Single mutations in a nanobody designed against a Micrococcaceae glucose-6-phosphate dehydrogenase

Target sequence, possibly one domain of the enzyme: MLLDNDVFREFDRMVKQAFNGSPGFDRAHLMPMDAWKDEQGFHAELEIPGIDPDAVELSVERNVLKIRATRPEQATDDQLLVRERAWGAFGRDLILSDHLDVDNIHAHYEDGLLRLDIPITEKSKPKRIAITKGNRSKELTS

Starting nanobody, numbered sequentially along the chain: DVQLQASGGGSVQAGGSLRLSCVASQNIFSEYKVGWYRQVPGSQRERVALIDGGIKIYAGSVEGRFTISRDNAKNSIYLQMNNLKPEDSAVYYCRAIGDGDYWGQGTQVTVSS

Computed backbone of the complex, before any changes:
């Protein structure tokens, strides 16, 4: 197993590189983000207030996580006195470490924040026997 | 005890469409992370699409072609598969993850070139 300092430095460098910009999005359509790592895995919080969770889509290909969200245009254009809020498509791309289990991304949206939690892969942990609750009675009788 | 029942598989030509359905025996889909996986013989199951807290998560290979949806009143999730490719041929499984980890039986999707 690699030393924690080596994994941490590689992870931090990858996060910084991924945040120099996202292709196809100007600054107003990036979602401001904080990201960190702990013993549970990788975590991120992205600001995009005033949307439905249904307007957020994530996709993962290899080790790239694409985060996309949409805010609809205000329907009452002829009544607006000021329009400063960006609308349309928002996005960020994150390059993730191979140590992360992207198949088990947890995501939820609350209070204008999109929270992402990505656990460390089972490769990076001691092996464990999976137990399915649908077969609970069989486990108790063995 | 939760049971998941998947259906809607079949054979189609490339470019065609199919819609998969998964019905839960209990009202769990609003609380659980739910979605679809697929498996080609000799390979591990791979994630296709999930809903977690209302947020949809797709494999990059199906982005823009597949759409996951949920109907909590019917205890059901769906996978609309458009512009199907031969590489999409697999057994598709629904899954629900929460207090337990439940899998449906598979439904075969076969896409001919």
């Amino acid at each position: 197993m690699l030393l924690d300092n080596d994994v941490f430095r590689e992870f931090d460098r990858m996060v910084k590189q991924a945040f120099n910009g996202s292709p196809g999005f100007d600054r107003a359509h990036l979602m401001p983000m904080d990201a960190w790592k702990d013993e549970q895995g990788f975590h991120a919080e992205l600001e995009i207030p005033g949307i439905d969770p249904d307007a957020v889509e994530l996709s993962v290909e290899r080790n790239v996580l694409k985060i996309r969200a949409t805010r609809p245009e205000q329907a009452t254009d002829d009544q607006l006195l000021v329009r400063e809020r960006a609308w349309g498509a928002f996005g960020r791309d994150l390059i993730l470490s191979d140590h992360l289990d992207v198949d088990n991304i947890h995501a939820h949206y609350e209070d204008g924040l999109l929270r992402l939690d990505i656990p460390i892969t089972e490769k990076s942990k001691p092996k464990r026997i999976a137990i399915t609750k649908g077969n609970r009675s069989k486990e108790l009788t063995s | 005890d939760v049971q998941l029942q998947a259906s809607g598989g079949g054979s189609v030509q490339a470019g065609g469409s199919l819609r998969l359905s998964c019905v839960a025996s209990q009202n769990i889909f609003s609380e659980y992370k739910v979605g679809w996986y697929r498996q080609v013989p000799g390979s591990q199951r791979e994630r296709v699409a999930l809903i977690d807290g209302g947020i949809k998560i797709y494999a990059g290979s199906v982005e823009g072609r597949f759409t996951i949806s949920r109907d909590n009143a019917k205890n059901s999730i769906y996978l609309q598969m458009n512009n199907l490719k031969p590489e999409d041929s697999a057994v598709y499984y629904c899954r629900a993850i929460g207090d337990g980890d439940y899998w449906g039986q598979g439904t075969q999707v076969t896409v001919s070139s």

The target site comprised a strand from Val56 to Glu61, the nearby helical Pro53, and a loop and strand from Val102 to Tyr109. In the starting design, binder Lys56, Tyr58 and Gly60 formed backbone hydrogen bonds with target Leu58 and Val60. Binder Ile55 sat among target Val56, Leu58, Ala107, His108, Tyr109 and Leu114. Binder Asp52 hydrogen-bonded to target His106 and the Ala107 backbone, and binder Arg47 to the target Val102 backbone.

All structures were predicted and all binding outcomes inferred from them, with nothing measured. Each mutant was compared with the reference, the best design up to that point, which was initially the starting nanobody.

D101G, in CDR3, left predicted binding essentially unchanged. Neither aspartate nor glycine made a persistent contact with the target, so the lost charge probably mattered little to the interface. The mutation was not kept.

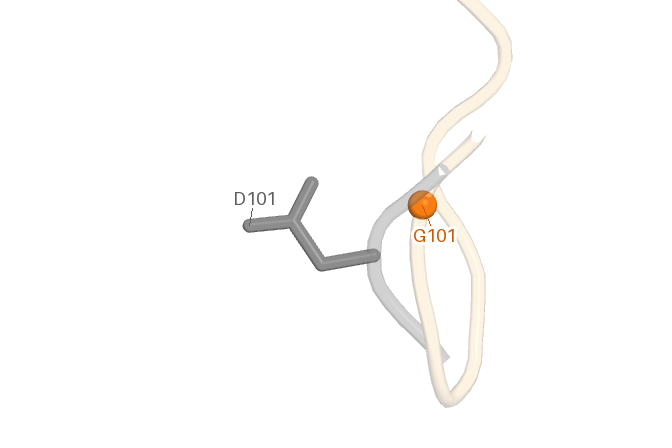
D101G, with no target residue near enough to draw; close-ups show the old side chain in gray, the new in orange and target residues in blue. In every panel, a dashed line is a polar contact in that particular model; the text follows the consensus of the predictions, so the two can differ.

K33Q, in CDR1, also made little difference to predicted binding. Lysine had only grazed target Ile105 and His106, and glutamine grazed His106 alone. Neither polar side chain engaged the target firmly, and the reference stayed the same.

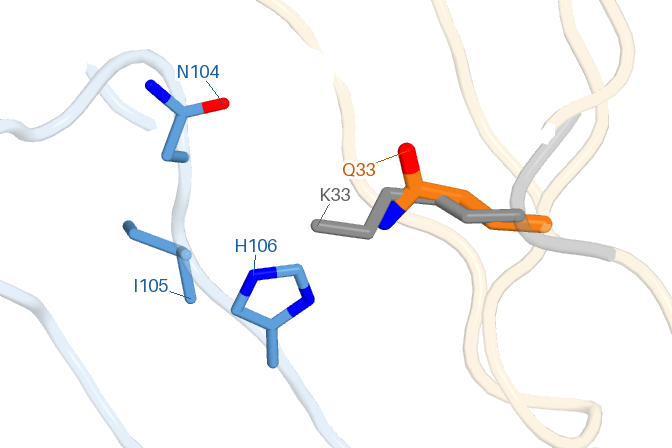
K33Q beside target Asn104, Ile105 and His106.

K56F, in CDR2, was expected to reduce affinity greatly. Binder Lys56 had rested against target Glu57 while its backbone bonded to Leu58, but the mutant could not be placed reliably on the target. Losing a flexible, positive side chain beside a glutamate may have been responsible.

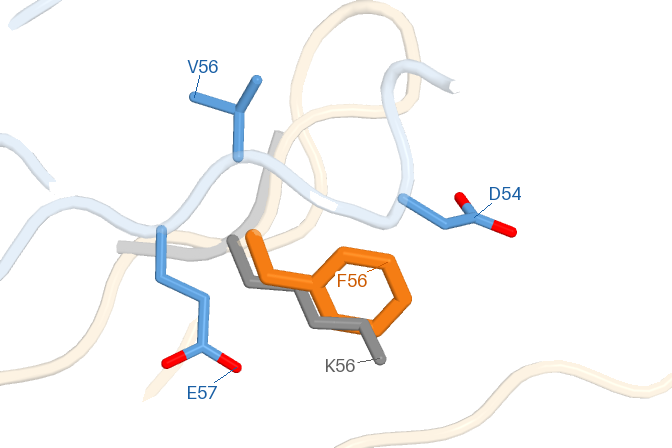
K56F with target Asp54, Val56 and Glu57.

With G53A, also in CDR2, predicted binding was reduced. Glycine and alanine both made only marginal contact with target Pro53, so the contacts did not explain the result. Glycine may have allowed a loop conformation less accessible to alanine.

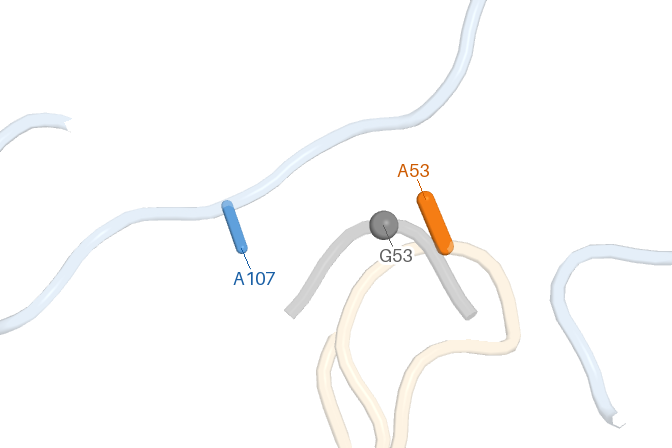
G53A near target Ala107.

Y58P, in CDR2, sharply reduced predicted binding. Tyrosine had lain against target Glu57 and formed backbone hydrogen bonds with Leu58 and Val60, whereas the mutant yielded no dependable complex. Proline lacks an amide hydrogen and restricts the backbone, so it probably disrupted this strand-like pairing.

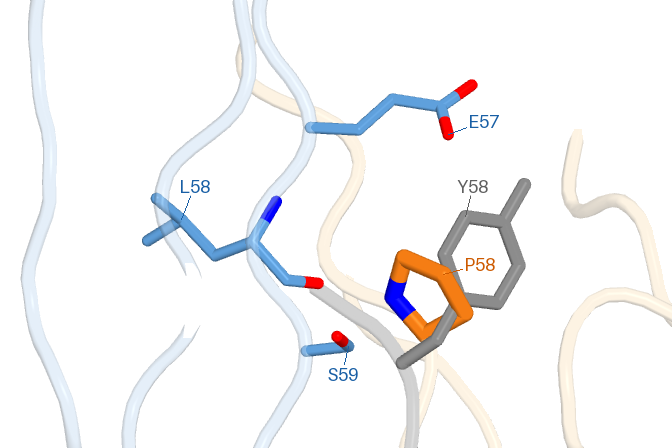
Y58P laid onto the earlier design's pose, with target Glu57, Leu58 and Ser59.

For K56Y, the expected loss of affinity was large. The lysine's contacts with target Glu57 and Leu58 again gave way to an uncertain binding mode. Tyrosine's hydroxyl apparently did not make a neutral aromatic ring acceptable beside the acidic residue.

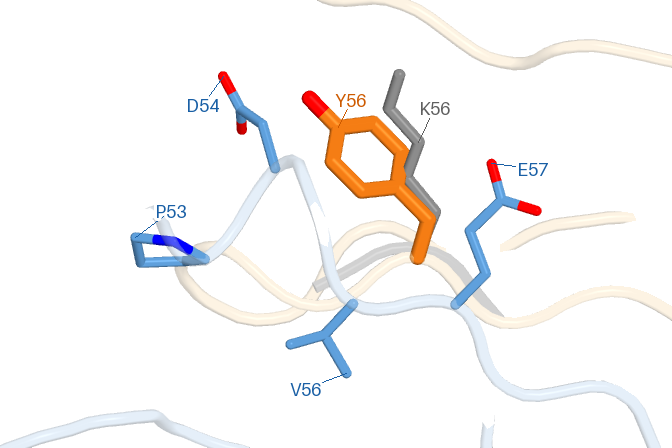
K56Y laid onto the earlier design's pose, with target Pro53, Asp54, Val56 and Glu57.

K33R improved predicted binding. Where lysine had made only glancing contacts, arginine hydrogen-bonded to the target Ile105 backbone and lay against His106. Its long side chain and flat guanidinium group are well suited to reaching a carbonyl while covering a ring. Although binder Asp52 lost its hydrogen bond to target His106, this mutant became the reference.

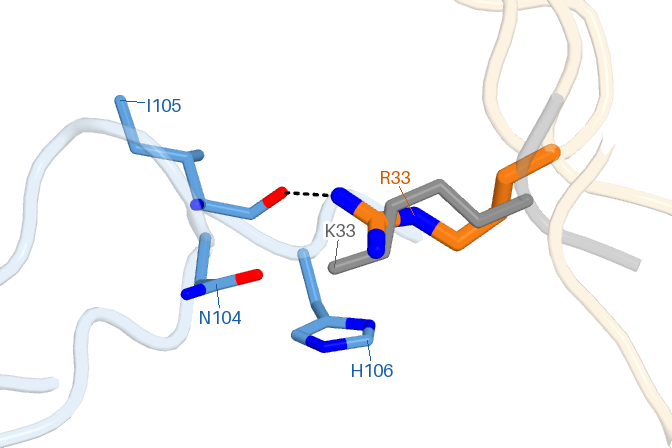
K33R beside target Asn104, Ile105 and His106.

Predicted binding was reduced by Y58H. Histidine retained the backbone bonds to target Leu58 and Val60 but lost tyrosine's contact with Glu57. The smaller ring seemed to cover too little of the strand, suggesting that the side chain contributed as well as the backbone.

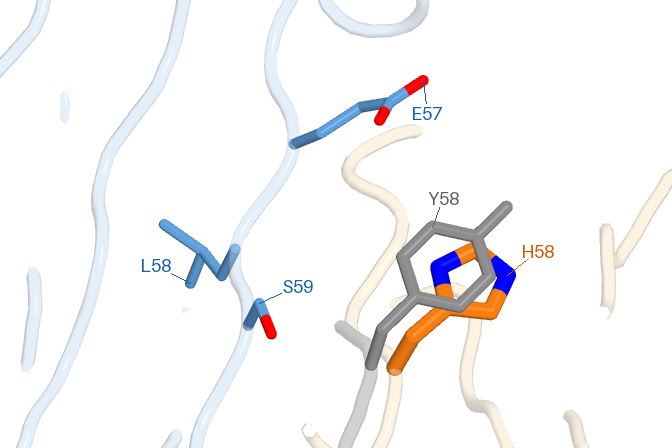
Y58H with target Glu57, Leu58 and Ser59.

D52E, in CDR2, was expected to enhance affinity. In the reference, aspartate bonded only to the target Ala107 backbone. Glutamate kept that bond, restored the hydrogen bond to His106 and also rested against that residue. The extra methylene probably let the carboxylate reach both partners with binder Arg33 in place. The new reference carried K33R and D52E.

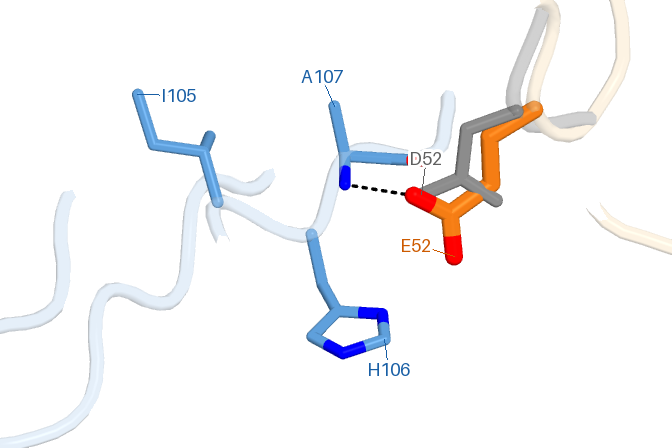
D52E with target Ile105, His106 and Ala107.

K56N caused a large reduction in predicted binding. The reference lysine had contacted target Glu57 and formed backbone bonds with both Val56 and Leu58. Asparagine kept only the Leu58 bond, and a new contact between binder Glu52 and target Ala107 did not compensate. Since a small polar residue fared poorly along with the aromatics, bulk alone was an unlikely explanation, and lysine's charge and flexible length probably mattered.

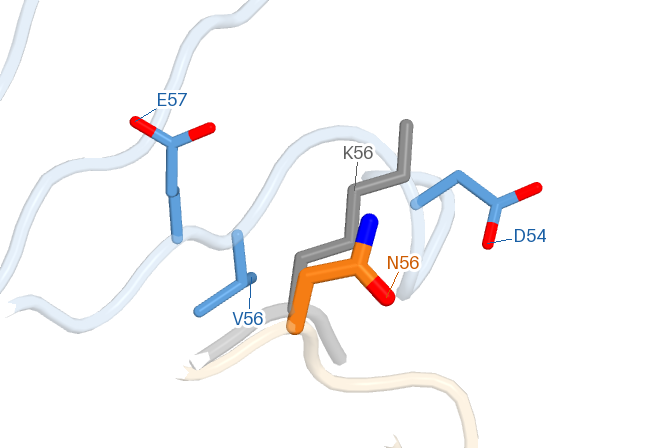
K56N with target Asp54, Val56 and Glu57.

R33Y was expected to reduce affinity substantially. Tyrosine lost arginine's hydrogen bond to the target Ile105 backbone and only brushed His106, although binder Ile55 gained contact with target Tyr109. The rigid ring presumably could not direct its hydroxyl to the carbonyl that arginine reached.

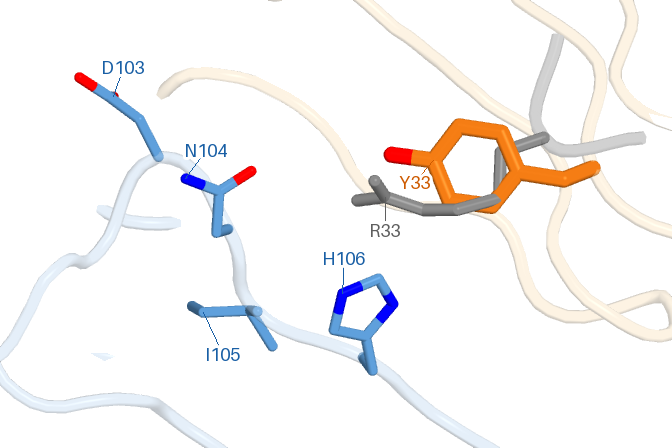
R33Y with target Asp103, Asn104, Ile105 and His106.

With I55W, in CDR2, predicted binding fell steeply. Isoleucine had nestled among target Val56, Leu58, Ala107 and His108, but no reliable arrangement was found for the mutant. This largely hydrophobic patch between strands probably had room for a compact branched side chain and not for an indole.

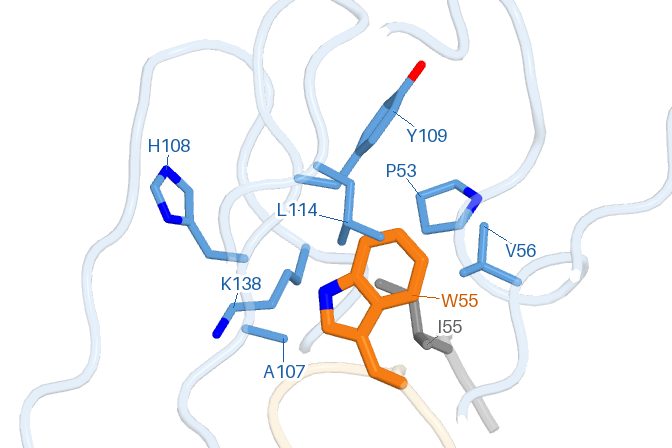
I55W with target Pro53, Val56, Ala107, His108, Tyr109, Leu114 and Lys138.

Y58W improved predicted binding. Tryptophan preserved tyrosine's backbone bonds to target Leu58 and Val60 and its contact with Glu57, while adding a hydrogen bond to Glu57 and contact with Ser59. The indole offers a broad face and an NH donor, which plausibly suited this polar, acidic stretch of strand. The mutation joined K33R and D52E in the reference.

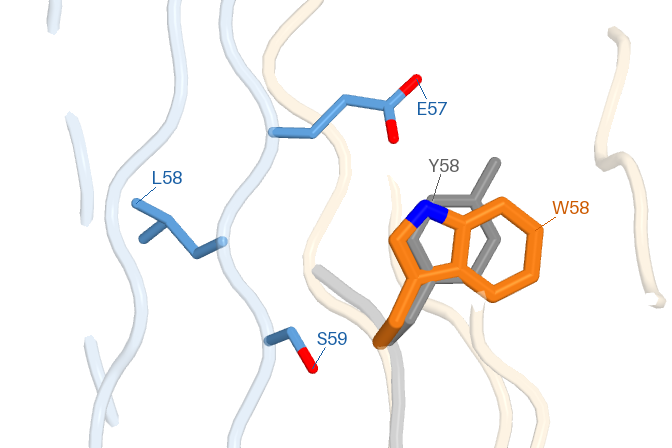
Y58W with target Glu57, Leu58 and Ser59.

R33L reduced predicted binding. Leucine has no side-chain donor to replace arginine's bond to the target Ile105 backbone, and it made only faint contact with His106. A shorter, nonpolar residue appeared to be a poor substitute, and arginine was retained.

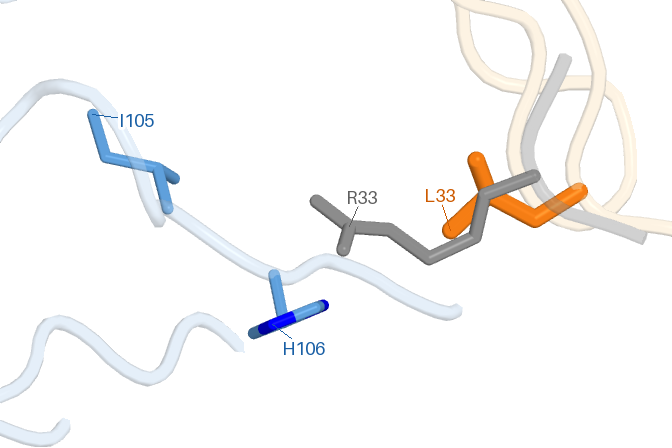
R33L beside target Ile105 and His106.

R33F was likewise expected to reduce affinity. Arginine's interactions with target Ile105 and His106 disappeared, and phenylalanine formed no lasting contact in their place. Together with the other variants at this position, this suggested that a long, well-placed donor mattered more than hydrophobic surface. The reference was unchanged.

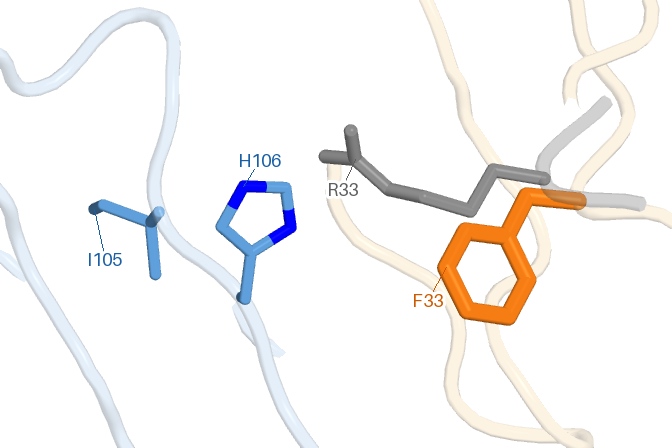
R33F beside target Ile105 and His106.

The best design overall carried K33R, D52E and Y58W. Its predicted binding was greatly improved over the start, and its interface was modelled with confidence.

Final sequence: DVQLQASGGGSVQAGGSLRLSCVASQNIFSEYRVGWYRQVPGSQRERVALIEGGIKIWAGSVEGRFTISRDNAKNSIYLQMNNLKPEDSAVYYCRAIGDGDYWGQGTQVTVSS

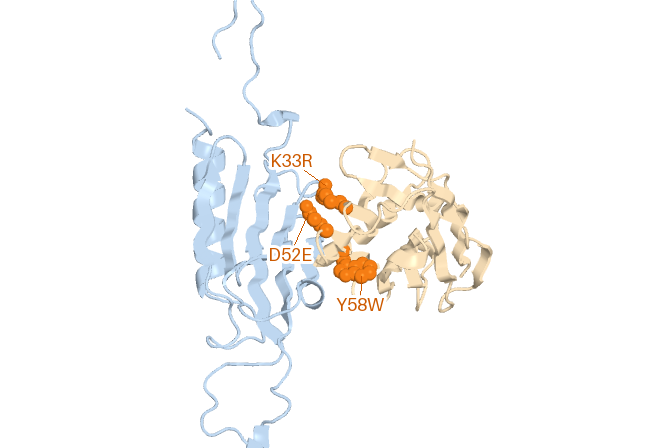
The final complex, with the target in pale blue, the binder in pale orange and side chains that differ from the start as orange spheres.

Overall, the predictions favored a binder that paired its backbone with target Val56, Leu58 and Val60 through binder positions 56, 58 and 60. Along that strand they favored a long, positive lysine at 56 beside target Glu57, a large aromatic with a donor at 58, and a compact hydrophobic isoleucine at 55. At target Ile105 to Ala107 they favored polar side chains with reach, namely arginine at binder position 33 and glutamate at 52. Binder Arg47, Ile57 and Glu63 also made contacts but were not varied. The predictions argued against proline or histidine at 58, aromatics or asparagine at 56, tryptophan at 55, alanine in place of Gly53, and leucine or aromatics at 33.